User: The target is an interferon alpha-21-like protein from Clupeoidei, and the binder is a 70-residue minibinder.

Target: MHSGNLVQFCVVLCAQWLLAEGCRWAQFQLGSKNEESVLLLSKMGGHFPLGCVKEKGARLFPQGVYEKAQGADVAEVALEALGYVRDIFRRDMSEVTSSWNQSELELFINILHRQIEKLKPCVGSQNSNENATLKSYFEKLNAILTEKDLSACAWEIVRDEVHFNLVQLHAFLQTRKTK

Starting design: MLISEEKLEEIMYKIDDEIQKRPFNNDDGYEPDRELFFKAAKILLDRYEKGEADEEFVEAVTEAVIKALQ

Computed backbone of the complex, before any changes:
């Protein structure tokens, strides 16, 4: 009991320390991986097509959503935001297959997947801090795709919105790093 | 004279290239530059569809946009 309890204590403490270090490393890499995602999203589709300009409405992104999240856990904020982005790109993209670079799209999706998987164990298991404003925003993006029948222009509008979101997320991550 | 659709597209994509050189740009953030692009694109496209997009008008809009990005 005495030496067995001490060894078990040490194993648990070491495991918790290793998890914490892995989570710090994953959060440390978020900024550079998010920047890579922004660049890939731009490169994969190129210019916003002139033929889609008239379909584009006002900016939908909820201003200040990440500023209001400054008190929240970085891993929770990033996991939620990146998860919504990944879910968007699970939808049928057949209308942009010929216009989007498929290799760069695959790299973009893979970065999202990897970051989500690295962040999952870092987030508290029970009490998610679901951001209702951010959730509602992505519901609007999904609605654009549905209402426009997953058209090429709908995808370009959503690509522009997701790009803007990831730029704002990058700024949020950068302010957390400099502290 | 009146501008072709091909030339209009070329001009708008040059403006977009300038904005994309600055993905994390300026003190006001990214939004003003993207909104400027879409506003200019809508103005030019509207004039083009009416047959009123001559080179002088397009050049004036382009110069104004480039100046605003600086």
């Amino acid at each position: 009991m005495h030496s067995g309890n001490l060894v078990q204590f040490c194993v648990v403490l070491c495991a918790q320390w290793l998890l914490a270090e892995g989570c710090r490393w994953a959060q440390f890499q978020l900024g550079s991986k998010n920047e890579e995602s922004v660049l890939l999203l731009s490169k994969m589709g190129g210019h916003f097509p002139l033929g889609c300009v008239k379909e584009k409405g006002a900016r939908l992104f909820p201003q200040g959503v990440y500023e209001k999240a400054q008190g929240a856990d970085v891993a929770e904020v990033a996991l939620e935001a990146l998860g919504y982005v990944r879910d968007i790109f699970r939808r049928d993209m057949s209308e942009v297959t010929s216009s989007w670079n498929q290799s760069e799209l695959e790299l973009f999706i893979n970065i999202l997947h990897r970051q989500i998987e690295k962040l999952k164990p870092c987030v508290g298991s029970q009490n998610s801090n679901e951001n209702a404003t951010l959730k509602s925003y992505f519901e609007k993006l999904n609605a654009i795709l549905t209402e426009k029948d997953l058209s090429a222009c709908a995808w370009e509008i959503v690509r522009d919105e997701v790009h803007f979101n990831l730029v704002q997320l990058h700024a949020f991550l950068q302010t957390r790093k400099t502290k | 004279m009146l501008i072709s659709e091909e030339k209009l597209e070329e001009i708008m994509y040059k403006i977009d290239d300038e904005i994309q050189k600055r993905p994390f740009n300026n003190d006001d953030g990214y939004e003003p530059d993207r909104e400027l692009f879409f506003k200019a694109a809508k103005i030019l496209l509207d004039r083009y569809e009416k047959g009123e997009a001559d080179e002088e008008f397009v050049e004036a809009v382009t110069e104004a946009v480039i100046k605003a990005l600086q």

How does the design sit on the target?

Model: Every structure and binding effect here is computed by a predictive model, not measured. On binder helix 1, E9, M12, Y13, D16 and D17 gather around target H47 and L50, while F24 lies against target E35, V38, V167 and H170. On helix 2, F38 rests on target F48, K56 and D160, and R34 and E49 form salt bridges with target D160 and K54, respectively. This design is the first running best.

User: My colleague expects the F38Y, A41V mutant to bind more poorly. Is that what is predicted?

Model: Yes, it is predicted to bind more weakly, so neither mutation is kept. Binder Y38 retains the ring's contacts and adds a hydrogen bond to target D160, and V41 still touches target V53. Elsewhere, binder Y13 loses its backbone hydrogen bond to target H47. The extra bulk may shift the binder, but neither mutation can be singled out.

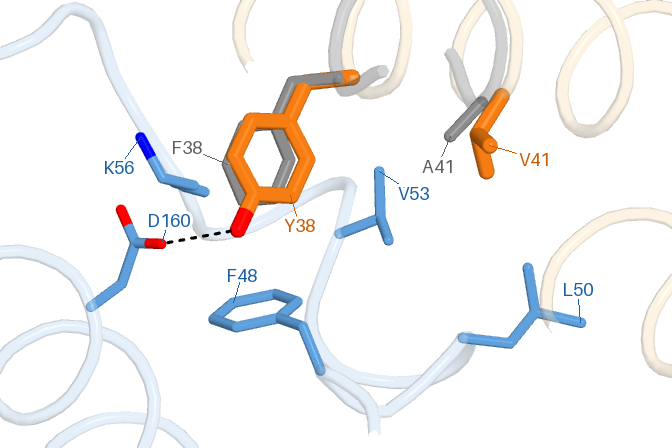
F38Y and A41V near target F48, V53, K56 and D160, with old side chains gray, new ones orange and target residues blue. Only one of the repeated predictions is pictured each time, with dashes for its possible hydrogen bonds; the description keeps to bonds found in a majority of the models.

User: Say what Y13M, R34E and E49L do to the interaction.

Model: They loosen it greatly in the prediction, and the starting design stays. The mutant cannot be placed reliably, so its contacts are unknown. Methionine lacks the hydroxyl that binder Y13 offers the backbone of target L50, leucine cannot form a salt bridge with target K54, and glutamate could repel target D160. Any of these might contribute.

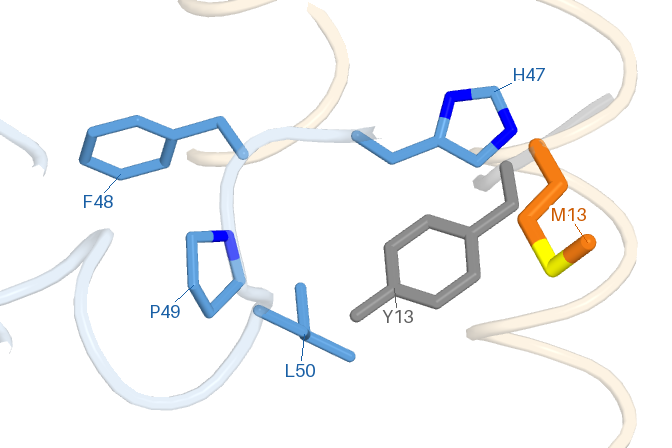
Y13M beside target H47, F48, P49 and L50.

User: Is D16E expected to enhance or reduce affinity?

Model: It is expected to enhance it, and this mutant becomes the running best. Binder D16, on helix 1, leans on target H47. E16 does too, and also hydrogen-bonds to the backbone of target F48, while binder D17 settles against target H47. The extra methylene probably lets the same charged group reach this loop's backbone.

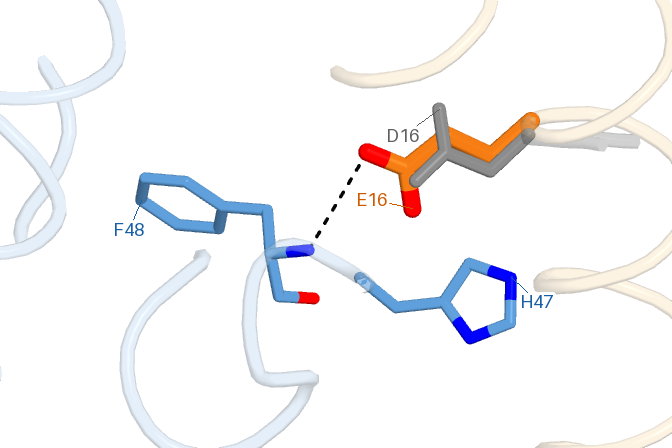
D16E beside target H47 and F48.

User: Is weaker binding expected from Y13N with D27P?

Model: No, better binding is predicted, and both carry forward. Binder N13 keeps the backbone hydrogen bond and packing with target H47 but gives up tyrosine's contacts with target L50. On helix 2, P27 meets target A171, where D27 has no lasting contact. Binder L8 and L45 gain target L50 and K54, respectively, while M12 and F24 lose target L50 and L39. The binder may be settling differently, and the credit belongs to the pair.

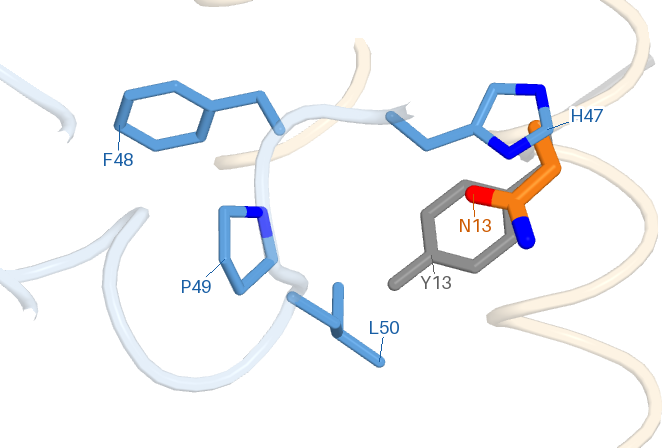
Y13N beside target H47, F48, P49 and L50.

User: Is my colleague right that I19A, E31L and I66L weaken predicted binding?

Model: No, predicted binding is comparable, so the running best stands. Binder E31 only grazes target F164, whereas L31 lies against target Q63 and F164. Binder positions 19 and 66 make no stable target contact before or after. Binder P23 and Y30 also gain target V167, and F24 regains target L39, yet the added contacts bring no clear benefit.

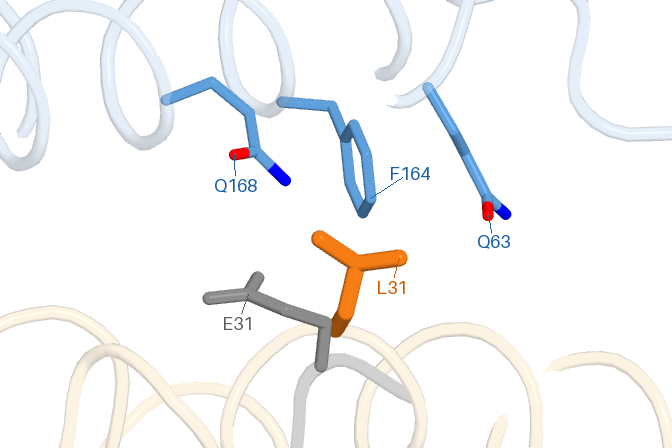
E31L near target Q63, F164 and Q168.

User: What does L45Q do to the interaction?

Model: It loosens the modelled interaction and is dropped. Binder L45, on helix 2, touches target L50 and K54, and Q45 keeps only K54. Losing the nonpolar contact with target L50 may be the cost in this particular design, even though binder F24 picks up target L39.

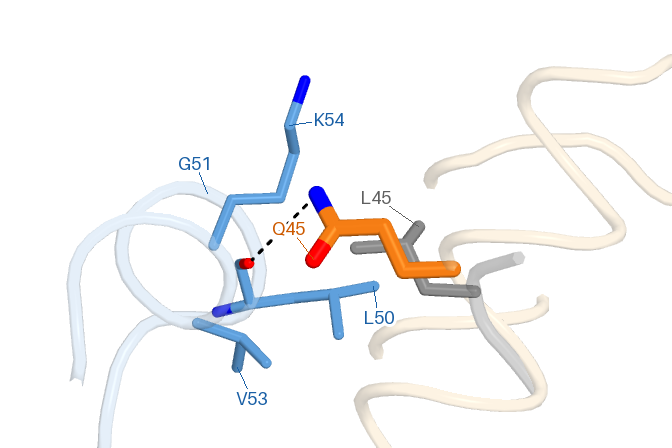
L45Q near target L50, V53 and K54.

User: Is P23L expected to raise or lower affinity?

Model: It is expected to do neither, and the running best is unchanged. Binder P23, on helix 1, just brushes target V167. The larger leucine rests on target H163 and V167, and binder F24 gains target L39, but this extra packing leaves the prediction about level.

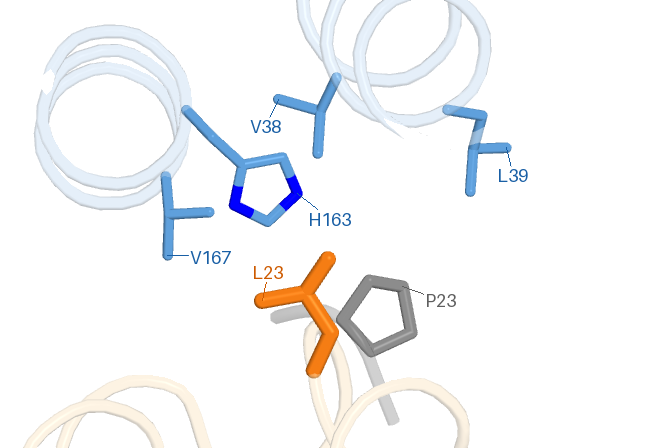
P23L near target V38, L39, H163 and V167.

User: Would Q20K with E31L be expected to bind less well than the running best?

Model: Yes, far weaker binding is predicted, so the pair is discarded. In the running best, binder Q20 hydrogen-bonds to target S42 and E31 skims target F164. The mutant has no dependable placement, so contacts cannot explain the drop. E31L is tolerated in the earlier triple mutant, which suggests trouble with Q20K in this setting or with the combination.

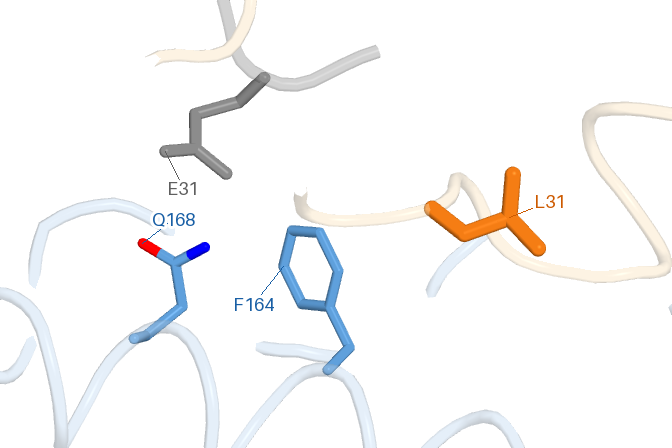
E31L near target F164 and Q168, with the mutant laid onto the earlier design's pose.

User: My colleague thinks predicted binding is poorer with P23L, E31L and P32R together. Do you agree?

Model: No, stronger binding is predicted, and all three enter the running best. Binder L23 now lies on target V38, and L31 on target Q63 and F164, replacing glancing contacts with target V167 and F164. Binder F24 gains target L39, while position 32 has no stable target contact as either residue. Leucines plausibly suit these largely nonpolar patches, but neither helps in earlier mutants and P32R is never tried alone, so the gain belongs to the set.

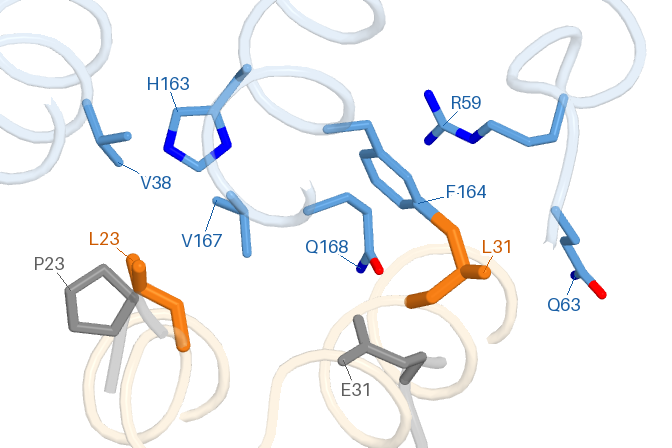
E31L and P23L near target V38, Q63, H163, F164 and V167.

User: Say what N25S and I66L do to the interaction.

Model: Nothing notable; the predicted interaction holds, and neither is adopted. Binder positions 25, on helix 1, and 66, on helix 3, do not engage the target in either form. Binder Y30 loses its hydrogen bond to target H163 at no evident cost.

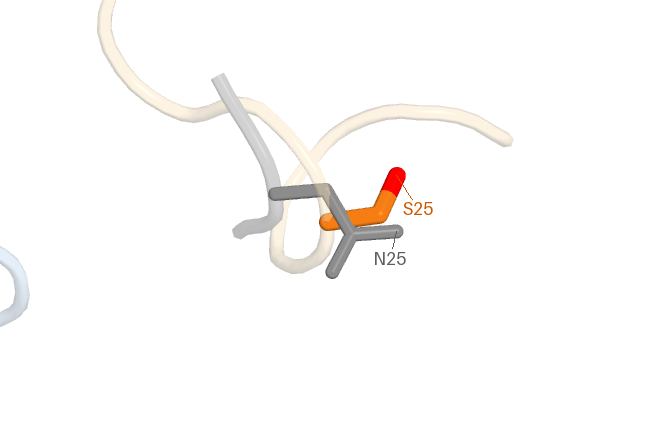
N25S, with no target residue close enough to draw.

User: Is K42Q expected to be affinity-enhancing or affinity-reducing?

Model: It is expected to be neither, so K42 stays. This helix 2 lysine lies along target V53 and hydrogen-bonds to the backbone of target K56, whereas glutamine hardly reaches either. A new salt bridge between binder D46 and target K54 may make up the difference.

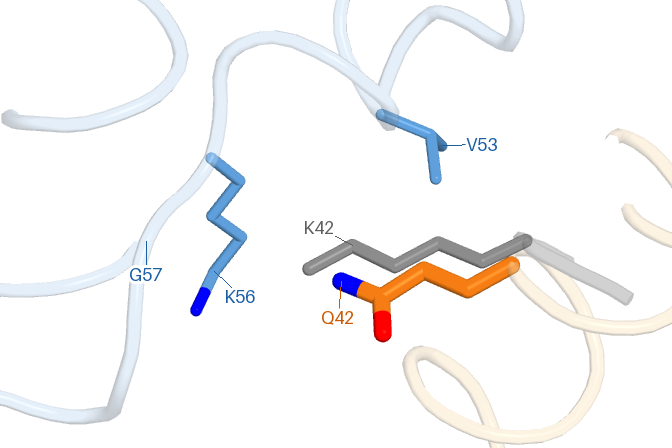
K42Q near target V53, K56 and G57.

User: Would a loss of binding be expected from M1G with Q20K?

Model: No, comparable binding is predicted, and the running best remains. Binder position 1, in a loop, has no lasting target contact either way. On helix 1, K20 keeps glutamine's hydrogen bond to target S42. Lysine is thus tolerated here even with binder L31 present, so the earlier large drop seems to depend on the surrounding sequence.

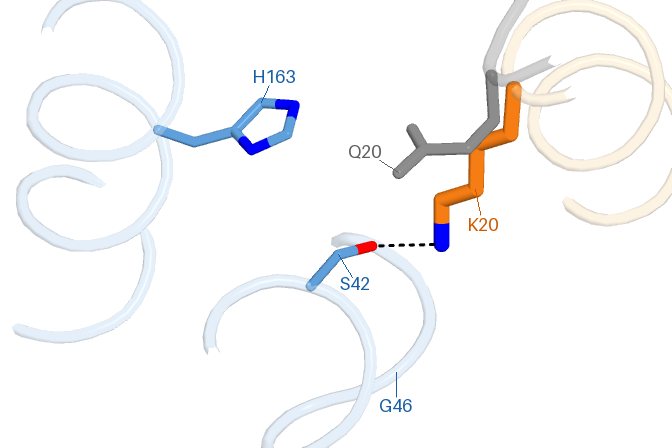
Q20K near target S42, G46 and H163.

User: Is the E35H mutant predicted to bind more poorly, as my colleague suspects?

Model: No, computed binding is similar, and the mutation is not kept. Binder E35, on helix 2, rests against target R59 and forms a salt bridge with it, while histidine makes no persistent contact. That bridge may contribute little, as is common where water competes for the charges.

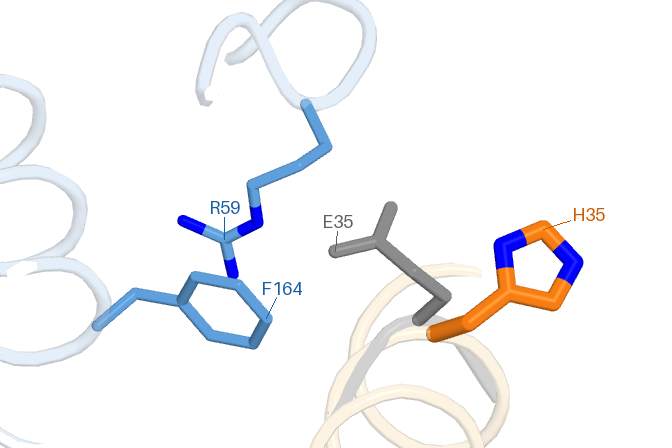
E35H near target R59 and F164.

User: What do L23E and L45D do to the interaction?

Model: The modelled interaction holds about level, and both leucines stay. Binder E23 trades packing on target V38 for a hydrogen bond to target H163. Binder D45 only grazes target L50 and K54, where leucine covers both and V53. The new bond might offset the lost packing, but the pair does not separate these effects.

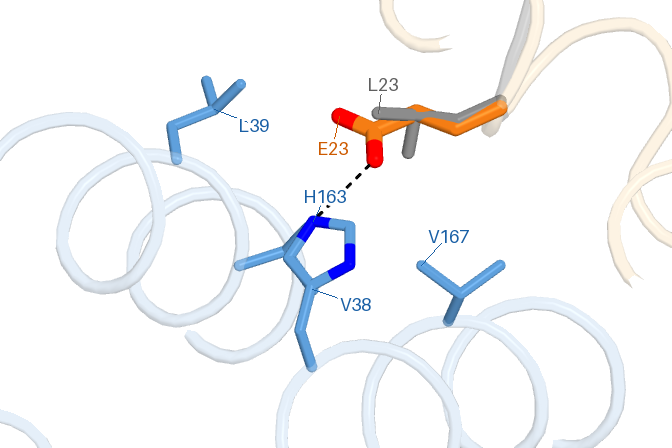
L23E near target V38, L39, H163 and V167.

User: Are L8E and F37V expected to enhance or reduce affinity?

Model: They are expected to reduce it sharply, and both are dropped. Binder E8 keeps leucine's contact with target L50, bonds to its backbone and touches target H47. Its helix 1 neighbours rearrange: N13 loses target H47, which E9 and M12 now engage, and E9 leaves target L50. Binder V37 loses phenylalanine's light touch on target F48. A displaced helix or poorer packing within the binder could be responsible.

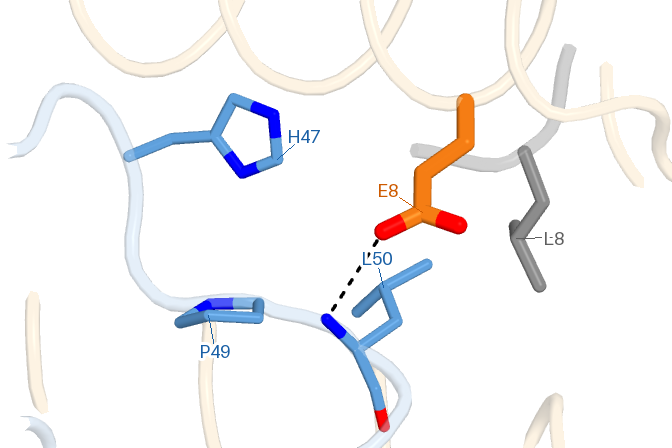
L8E near target H47, P49 and L50, with the old binder laid onto the new pose.

User: Would the Y30S, R34D mutant be expected to bind less well?

Model: Yes, weaker binding is predicted, so neither carries forward. Binder S30 loses tyrosine's hydrogen bond to target H163 and its packing against target H163, F164 and V167. Binder D34 still touches target F164 but swaps arginine's salt bridge with target D160 for one with target R59, which loses its bridge to binder E35. The missing ring, the rearranged charges or both may be the cause.

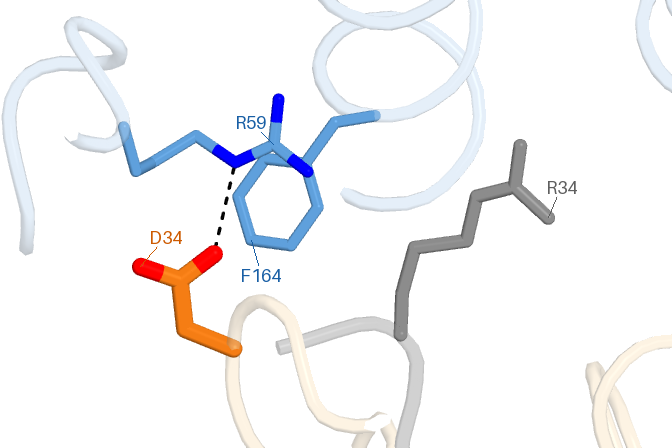
R34D near target R59 and F164, with the old binder laid onto the new pose.

User: Which design is best overall, and what does this target want?

Model: The best carries Y13N, D16E, P23L, D27P, E31L and P32R. It is predicted to bind far better than the start, with a confidently modelled interface.

Final design: MLISEEKLEEIMNKIEDEIQKRLFNNPDGYLRDRELFFKAAKILLDRYEKGEADEEFVEAVTEAVIKALQ

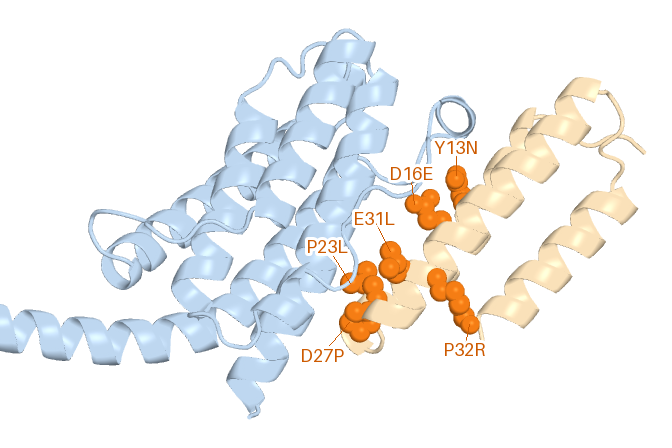
The final complex, with the target pale blue, the binder pale orange and side chains that differ from the start as orange spheres.

On binder helix 1, the predictions favor polar side chains along the target's H47 and F48 loop. Glutamate at 16 is the only gain traced to a single mutation, and N13 and D17 sit alongside it. Nonpolar residues flank them, with L8 on target L50 and L23 and F24 around target V38.

On helix 2, they favor P27 against target A171, aromatic Y30 and nonpolar L31 around target F164, positive R34 facing target D160, F38 on target F48, and leucine over glutamine at 45. Most of this support comes from grouped mutations. Binder positions 35 and 42 tolerate losing their polar bonds.

The predictions disfavor the combinations that make binder position 34 acidic, as well as L8E with F37V and F38Y with A41V, and they make Q20K a risk that depends on context. Added contacts alone do not ensure better predicted binding, so each mutation needs judging in the design that carries it.